# A minibinder against Folsomia candida acetylcholine receptor subunit beta-like 1

A tryptophan on a β-strand marks this site on acetylcholine receptor subunit beta-like 1 from Folsomia candida, where hydrophobic side chains lie near charged loops. The starting binder was a helical protein of 91 residues. All structures and binding outcomes described here were computed, not measured.

Target sequence: MKFILCAVTLAILAAYSKAELDPEIPKKWKTREDAGVAVRDKLFEKLFATYKPENYAENSTVKVGVSLLDVSFDADNDIMNTNVWIRMLWKDNRLTWDEAEFPVGVLRIPADKVWKPDITLYNGVKPNMECFETNVIVYPNGMVLWVPPCHLQTYCNLTLNHGAYEEQICTLKFGSWTFDGFTMGLELYNNKNNTLVDVEDYFNRKWEVTQNTAVREEKFYDCCVEPYFNILFTLRFQRKPEGGATCKKH

Starting binder sequence: MSLFDIDPEDFDAEEFVDRVREDPELKEAFKIAFNLMQDTALFRSGDSPGLSEEEKEGMKELKKEFPGILVIFFKIFMYLGDNPDLLDLLD

Folding the sequences together gives this model.
């Protein structure tokens, strides 16, 4: 178990340093097997025998969260670039099973096999988010978790302060492109009583996150009786004096 | 100096992938590591049931020693996504 995580580090470091990998560590690391493969395959065939991923999950509410990893600013074009994980959690009642019949705690399924909500970045430079389609996780009660890594480009009115970019306040605005609030609910993802942008793994030598707010907005248009929901994250960044340092200096 | 002083801003995903492809042992190790990091990313948001307690503690230690590791992993993911003919590294 521990050597599996060390092998990830060793693979990266070996490629960069050209140092030789410990030959024994990679071999031991490869022997992890997924328990219950035959049961998992049988469950997969049962769930997807008649499943159509183009049909949306009925009576579902999508919970949206963001994990921020990195930021950069394009001052010439008023663009904030962010590297994020976008957390999406919803329920699909077609994807349920009885754990007594199938003792499987989760399924890891290719994203193209499952219906996914059309969560869109409303203030994005491009109409589509640039994401890597990772696997989805499906639980026995029909909950589906999808956390793709995405590169986001958003318009942000970048602020000069005495001829320097010392502080930036920018937003990320999400919502469904095609579904109203009667068809698909929208809520903030709640991770242990925290609905803010997750900055636990944020690393940037130039910019510190100093403010972090998240709200769910409801809007009505004159044409329509149905509500439209969006999720608005607001981030404040402050420039670090000398850039981020390693753990020890001098 | 710590081996974990690599600045993610200086990381070159193309160079990394090219070096991994040149060595069959590194290629195999990378395929396994990539699948595990993908699972870790999927579960990081709430102590999901896909990771053992030992794996969670190991990841916590790795992030402490290498705080930019997930930024580097992200760059590798996005590079492979932009270059689909390289996805055979993942199979």
């Amino acid at each position: 178990m521990k050597f599996i995580l060390c092998a990830v580090t060793l693979a990266i470091l070996a490629a960069y340093s050209k140092a030789e990998l410990d030959p024994e560590i990679p071999k031991k690391w490869k022997t992890r097997e997924d328990a219950g493969v035959a049961v998992r395959d049988k469950l997969f065939e049962k769930l997807f025998a008649t499943y159509k991923p183009e049909n949306y999950a009925e009576n579902s509410t999508v919970k949206v969260g963001v994990s921020l990893l990195d930021v950069s600013f394009d001052a010439d074009n008023d663009i904030m670039n962010t590297n994020v994980w976008i957390r999406m959690l919803w329920k699909d009642n077609r994807l349920t099973w009885d754990e007594a019949e199938f003792p499987v705690g989760v399924l890891r399924i290719p994203a193209d096999k499952v219906w996914k909500p059309d969560i869109t970045l409303y203030n994005g430079v491009k109409p589509n988010m640039e994401c890597f389609e990772t696997n989805v996780i499906v639980y026995p009660n029909g909950m589906v978790l999808w956390v793709p890594p995405c590169h986001l480009q958003t318009y942000c009115n970048l602020t000069l302060n005495h001829g320097a970019y010392e502080e930036q306040i920018c937003t990320l605005k999400f919502g469904s492109w095609t579904f109203d609030g009667f068809t698909m609910g929208l809520e903030l993802y709640n991770n242990k009583n925290n609905t803010l942008v997750d900055v636990e793994d944020y690393f940037n030598r130039k910019w510190e996150v100093t403010q972090n707010t998240a709200v769910r907005e409801e809007k009505f248009y004159d044409c329509c009786v149905e509500p439209y929901f969006n999720i608005l994250f607001t981030l404040r960044f402050q420039r670090k004096p000398e850039g981020g340092a390693t753990c020890k200096k001098h | 100096m710590s081996l974990f002083d690599i600045d993610p801003e200086d990381f070159d995903a193309e160079e990394f992938v090219d070096r991994v492809r040149e060595d069959p042992e590194l290629k195999e190790a990378f395929k396994i590591a990539f699948n595990l990091m993908q699972d870790t990313a999927l579960f990081r948001s709430g102590d999901s049931p896909g990771l053992s307690e030992e794996e969670k503690e190991g990841m916590k230690e790795l992030k402490k020693e290498f705080p930019g590791i997930l930024v580097i992993f992200f760059k590798i993911f996005m590079y492979l996504g932009d270059n689909p003919d390289l996805l055979d590294l993942l199979d």

Each design was built from, and compared with, the best one so far, termed the reference.

## Helices 1 and 2 and the N-terminal loop

R19K with S45G rendered the binder neither more nor less potent in prediction, and the reference stood. In helix 1, K19 grazed target A15 and Y16, where arginine had made no lasting contact. In helix 2, G45 lost serine's faint contact with target R87 and N191. Neither position appeared to contribute much in this pose.

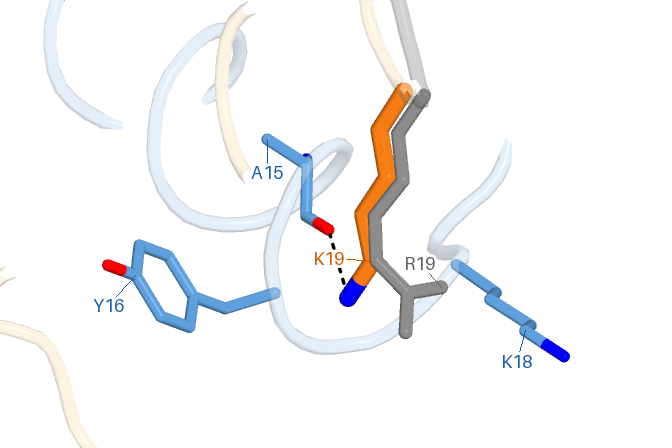
R19K near target A15, Y16 and K18, with the old side chain gray, the new one orange and target residues blue. The close-ups each come from a single predicted structure, whose polar contacts are dashed; the text goes by what most predictions agree on, which may be fewer bonds.

When P8V and F43L were made, predicted recognition of the target deteriorated. V8 rested on target F203 as proline had, but L43 only brushed target W85, whereas phenylalanine had packed against target I137. The binder shifted and its E9 lost a salt bridge to target K206, suggesting that retaining hydrophobic character was not enough to preserve the fit.

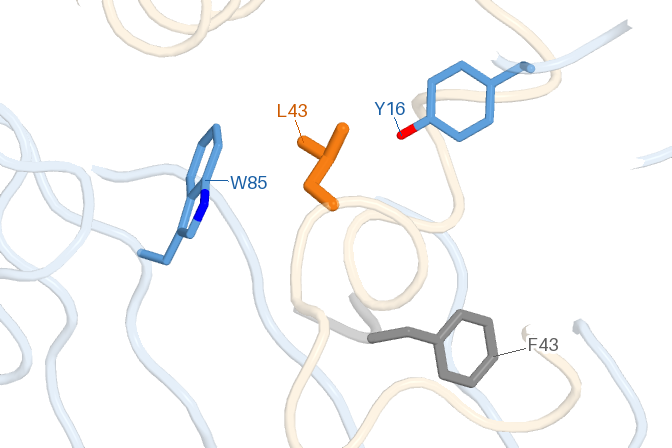
F43L near target Y16 and W85, with the old binder superposed on the new pose.

The binder next received P8G, E9D, L26F and A33H, and predicted binding declined. G8 lost proline's contact with target F203, while the shorter D9 left target K206 and lay near the like-charged target D70. Both changes plausibly loosened the loop. In helix 2, H33 gained packing on target V8, and position 26 remained out of steady contact.

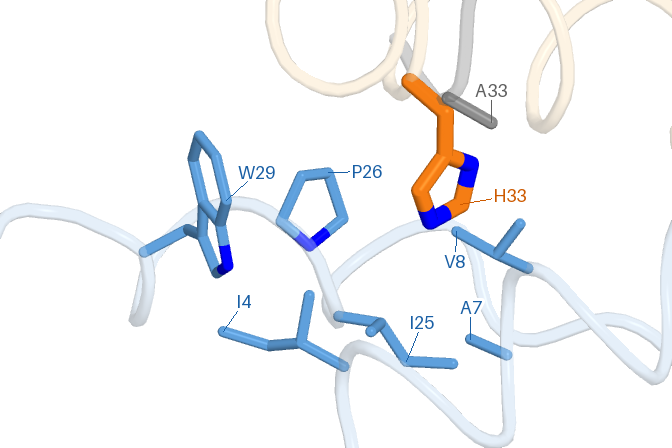
A33H among target I4, A7, V8 and W29.

L42F with P67Q rendered the binder less potent in prediction. F42 kept leucine's contacts with target I137 and V147 and added N135, L145 and W146, but Q67, in the loop before helix 4, gave up proline's packing on target F203. Binder P8 also left that ring as the pose moved. Wider contact in one patch may have come at the expense of another.

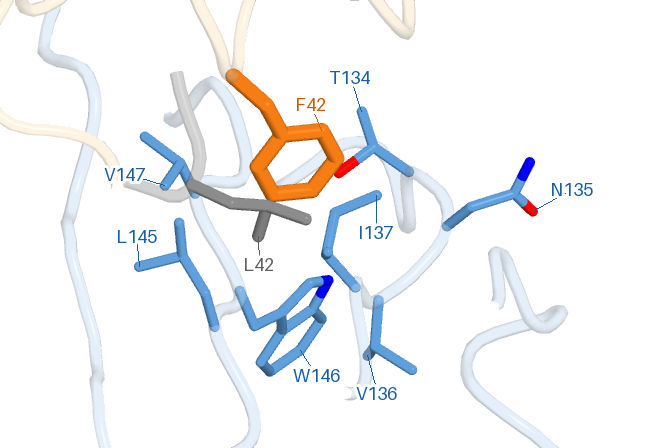
L42F against target N135, I137, L145, W146 and V147.

With I6R and F11Y in the N-terminal loop, recognition was predicted to worsen. Neither position held a steady target contact before or after, so local contacts offered no explanation. The binder nevertheless moved, separating its L36 and F43 from target W29 and I137, respectively.

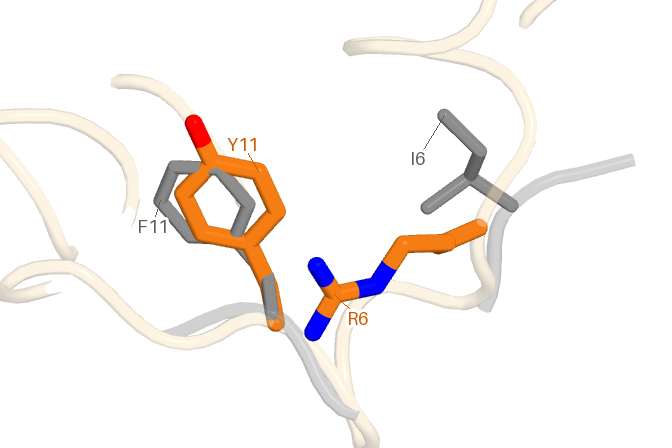
I6R and F11Y, with the old binder superposed on the new pose and no target residue near enough to draw.

## The face formed by helices 2, 3 and 4

A29M and G81Q were introduced together, and the computed outcome was a decline in binding. Position 29 in helix 2 stayed clear of the target. In helix 4, where glycine had only skimmed target F132, Q81 packed on target C131 and F132 and hydrogen-bonded to the C131 backbone. The pose shifted, and these added contacts did not explain the decline.

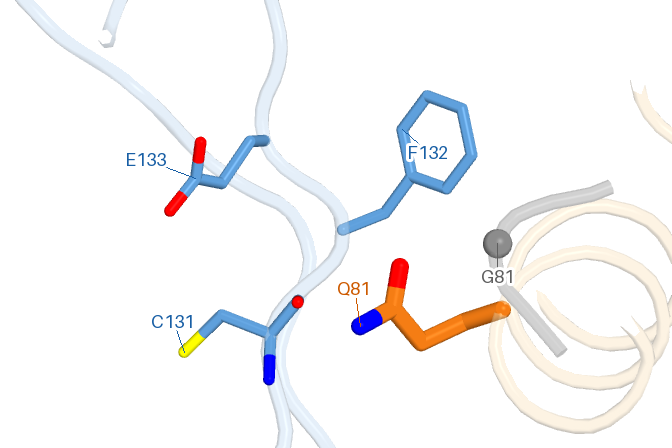
G81Q beside target C131, F132 and E133.

V20I, T40Y, A41L and E55W rendered the binder more potent in prediction, and this design became the reference. Unlike threonine, Y40 reached the target, packing against and hydrogen-bonding to D201, an acid well suited to a phenolic hydroxyl. L41 kept alanine's contact with target W85 and added a backbone hydrogen bond to target R87. In helix 3, W55 exchanged a salt bridge with target R32 for packing and a backbone hydrogen bond at target W29. Position 20 made no steady contact. No substitution could be credited alone.

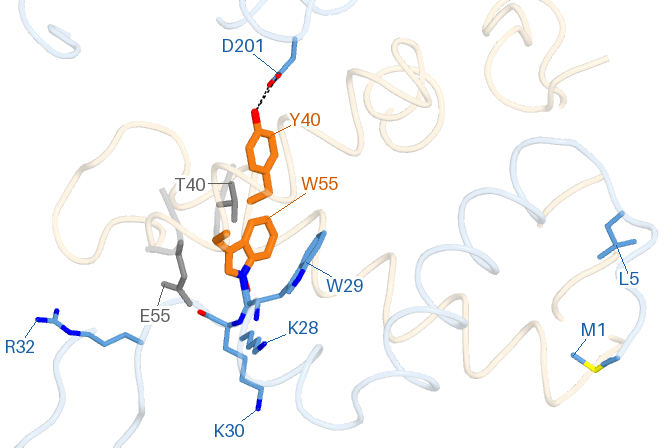
E55W and T40Y with target W29, K30, R32 and D201.

Once R44F and W55D were made, predicted recognition deteriorated sharply. Despite lying near the like-charged target R87, R44 had formed salt bridges with target D198 and D201, whereas F44 scarcely reached D198. D55 lost tryptophan's hold on target W29 and found no new partner. Removing a cation from beside the acidic loop was a likely cost, although not an isolated one.

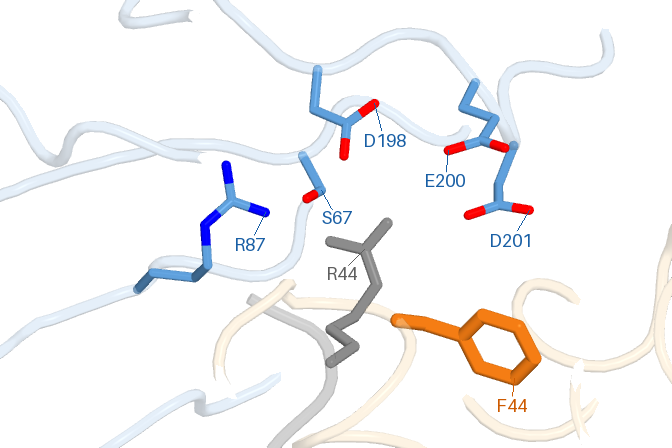
R44F near target R87, D198, E200 and D201.

The reference was then altered by D39A and K63E, and predicted binding fell. A39 packed on target W29 but lost aspartate's salt bridge to target R108. In helix 3, K63 had paired with target E200 and D201; E63 instead placed a negative charge against D201. Binder Y40 also lost its packing there, consistent with a need for complementary charges.

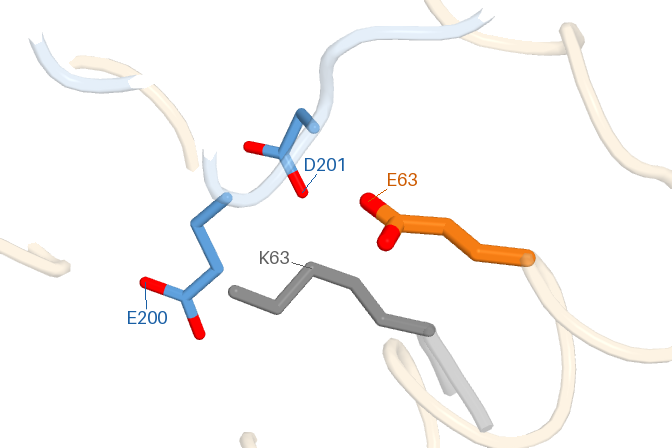
K63E facing target E200 and D201.

L41Y with W55E rendered the binder more potent in prediction, giving a new reference. Y41 preserved leucine's packing on target W85 and backbone bond to target R87, and added a hydrogen bond to target D201. The restored E55 lost tryptophan's backbone bond to target W29 but still packed there and regained its salt bridge with target R32. Either new polar pairing might have helped.

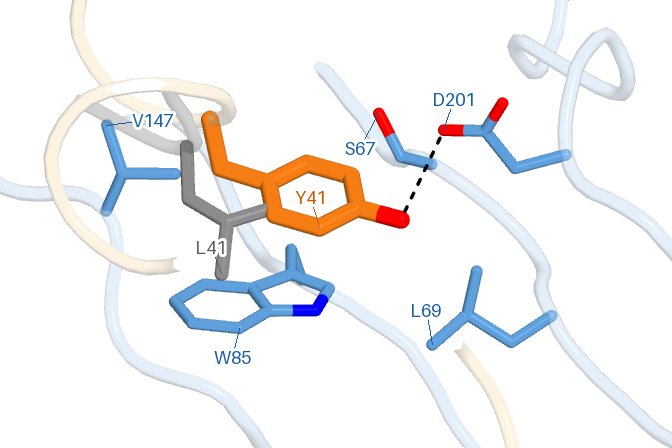
L41Y among target L69, W85, V147 and D201.

## The flanking loops and helix 2

When P8F, D10M, L26H and D39Y were combined, predicted recognition weakened. F8 extended proline's packing from target F203 to R205, yet binder D5 and D7 lost their salt bridges to that arginine. M10 lost a marginal contact with target M1, and H26 only grazed target T9, on which leucine had packed. Y39 hydrogen-bonded to target R32 but could not replace aspartate's ionic pairing with target R32 and R108. Lost charge pairs may have outweighed the aromatic contacts.

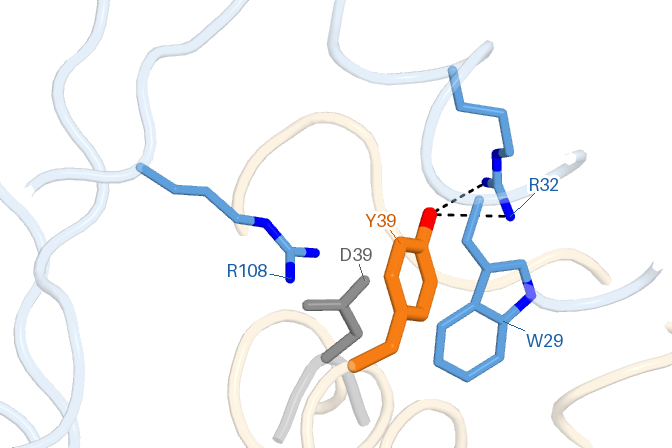
D39Y near target W29, R32 and R108.

The next design carried D7Q, F11R, F34I and E55K, and modelled binding declined. Q7 traded a salt bridge with target R205 for hydrogen bonds to target D70 and the F203 and R205 backbone. Position 11 moved from target V8 to M1, and the smaller I34 lost phenylalanine's packing on target F132. K55 bonded to the backbone of target W29 and K30 but gave up pairing with R32. The new hydrogen bonds apparently did not offset these losses.

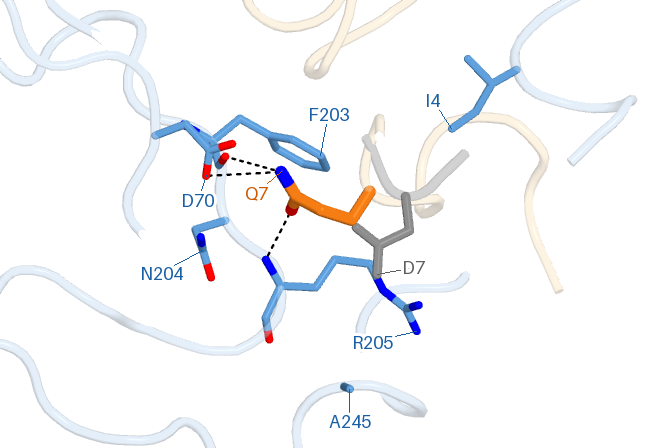
D7Q beside target D70, F203 and R205.

Y41A with P49T rendered the binder more potent in prediction, and both were carried forward. A41 still packed on target W85, though without tyrosine's hydrogen bonds to target R87 and D201. In the loop after helix 2, T49 lay on target V106, whereas proline had rested on target R32. Binder Y40 and R44 now also reached target W85, so the smaller residue may have let the helix reseat, although T49 could equally have contributed.

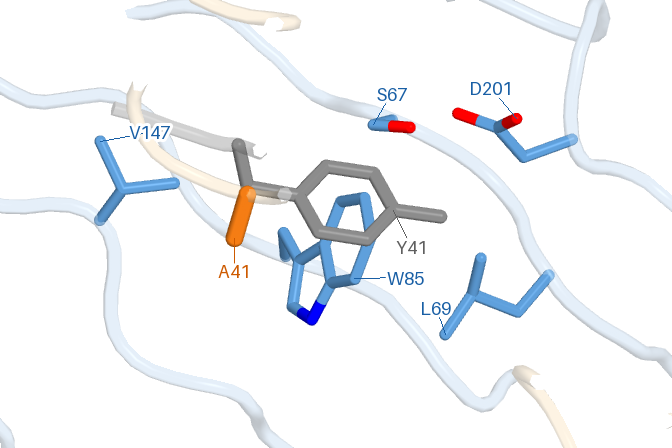
Y41A among target L69, W85, V147 and D201.

With S45R and G50F, recognition was predicted to deteriorate severely. In this reference, S45 had hydrogen-bonded to target R87 and, through the backbone, to target Y189. R45 exchanged these for packing on target N191 and a salt bridge with target D198. F50 packed on target V106, where glycine had merely brushed target R108. Binder R44 lost its backbone bond to target R87, suggesting that added bulk displaced this segment.

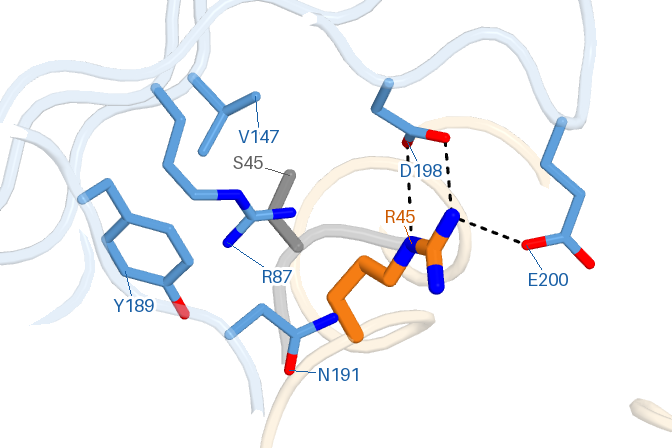
S45R near target R87, Y189, N191 and D198.

## The assembled interface

The Y41A and P49T design was the best overall, with a confidently modelled interface and far better predicted binding than the start. Its net substitutions were V20I, T40Y and P49T.

Final binder sequence: MSLFDIDPEDFDAEEFVDRIREDPELKEAFKIAFNLMQDYALFRSGDSTGLSEEEKEGMKELKKEFPGILVIFFKIFMYLGDNPDLLDLLD

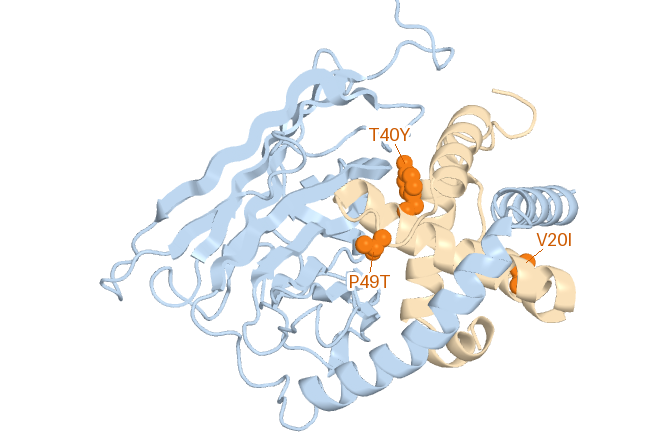
The final complex, with the target pale blue, the binder pale orange and side chains differing from the start as orange spheres.

The predictions favored a hydrophobic center: binder Y40, A41 and L70 on target W85, L42 on target I137, L145 and V147, and F34 and F77 on target F132. Binder V71 and F74 covered target L69, although helix 4 was little tested. Position 41 accepted several sizes, with alanine in the best design, while prolines at binder positions 8 and 67 suited target F203.

Around this center, the predictions favored complementary polar groups: binder R44, K63 and the Y40 hydroxyl toward the acidic loop bearing target D198, E200 and D201, and binder D7, E9 and D39 toward target R205, K206 and R108, respectively. Small residues at binder positions 45 and 50 and threonine at 49 accompanied the best result. On the evidence of combined substitutions, the predictions argued against neutralizing or reversing the paired charges, crowding the end of helix 2, or adding bulk merely to gain contacts.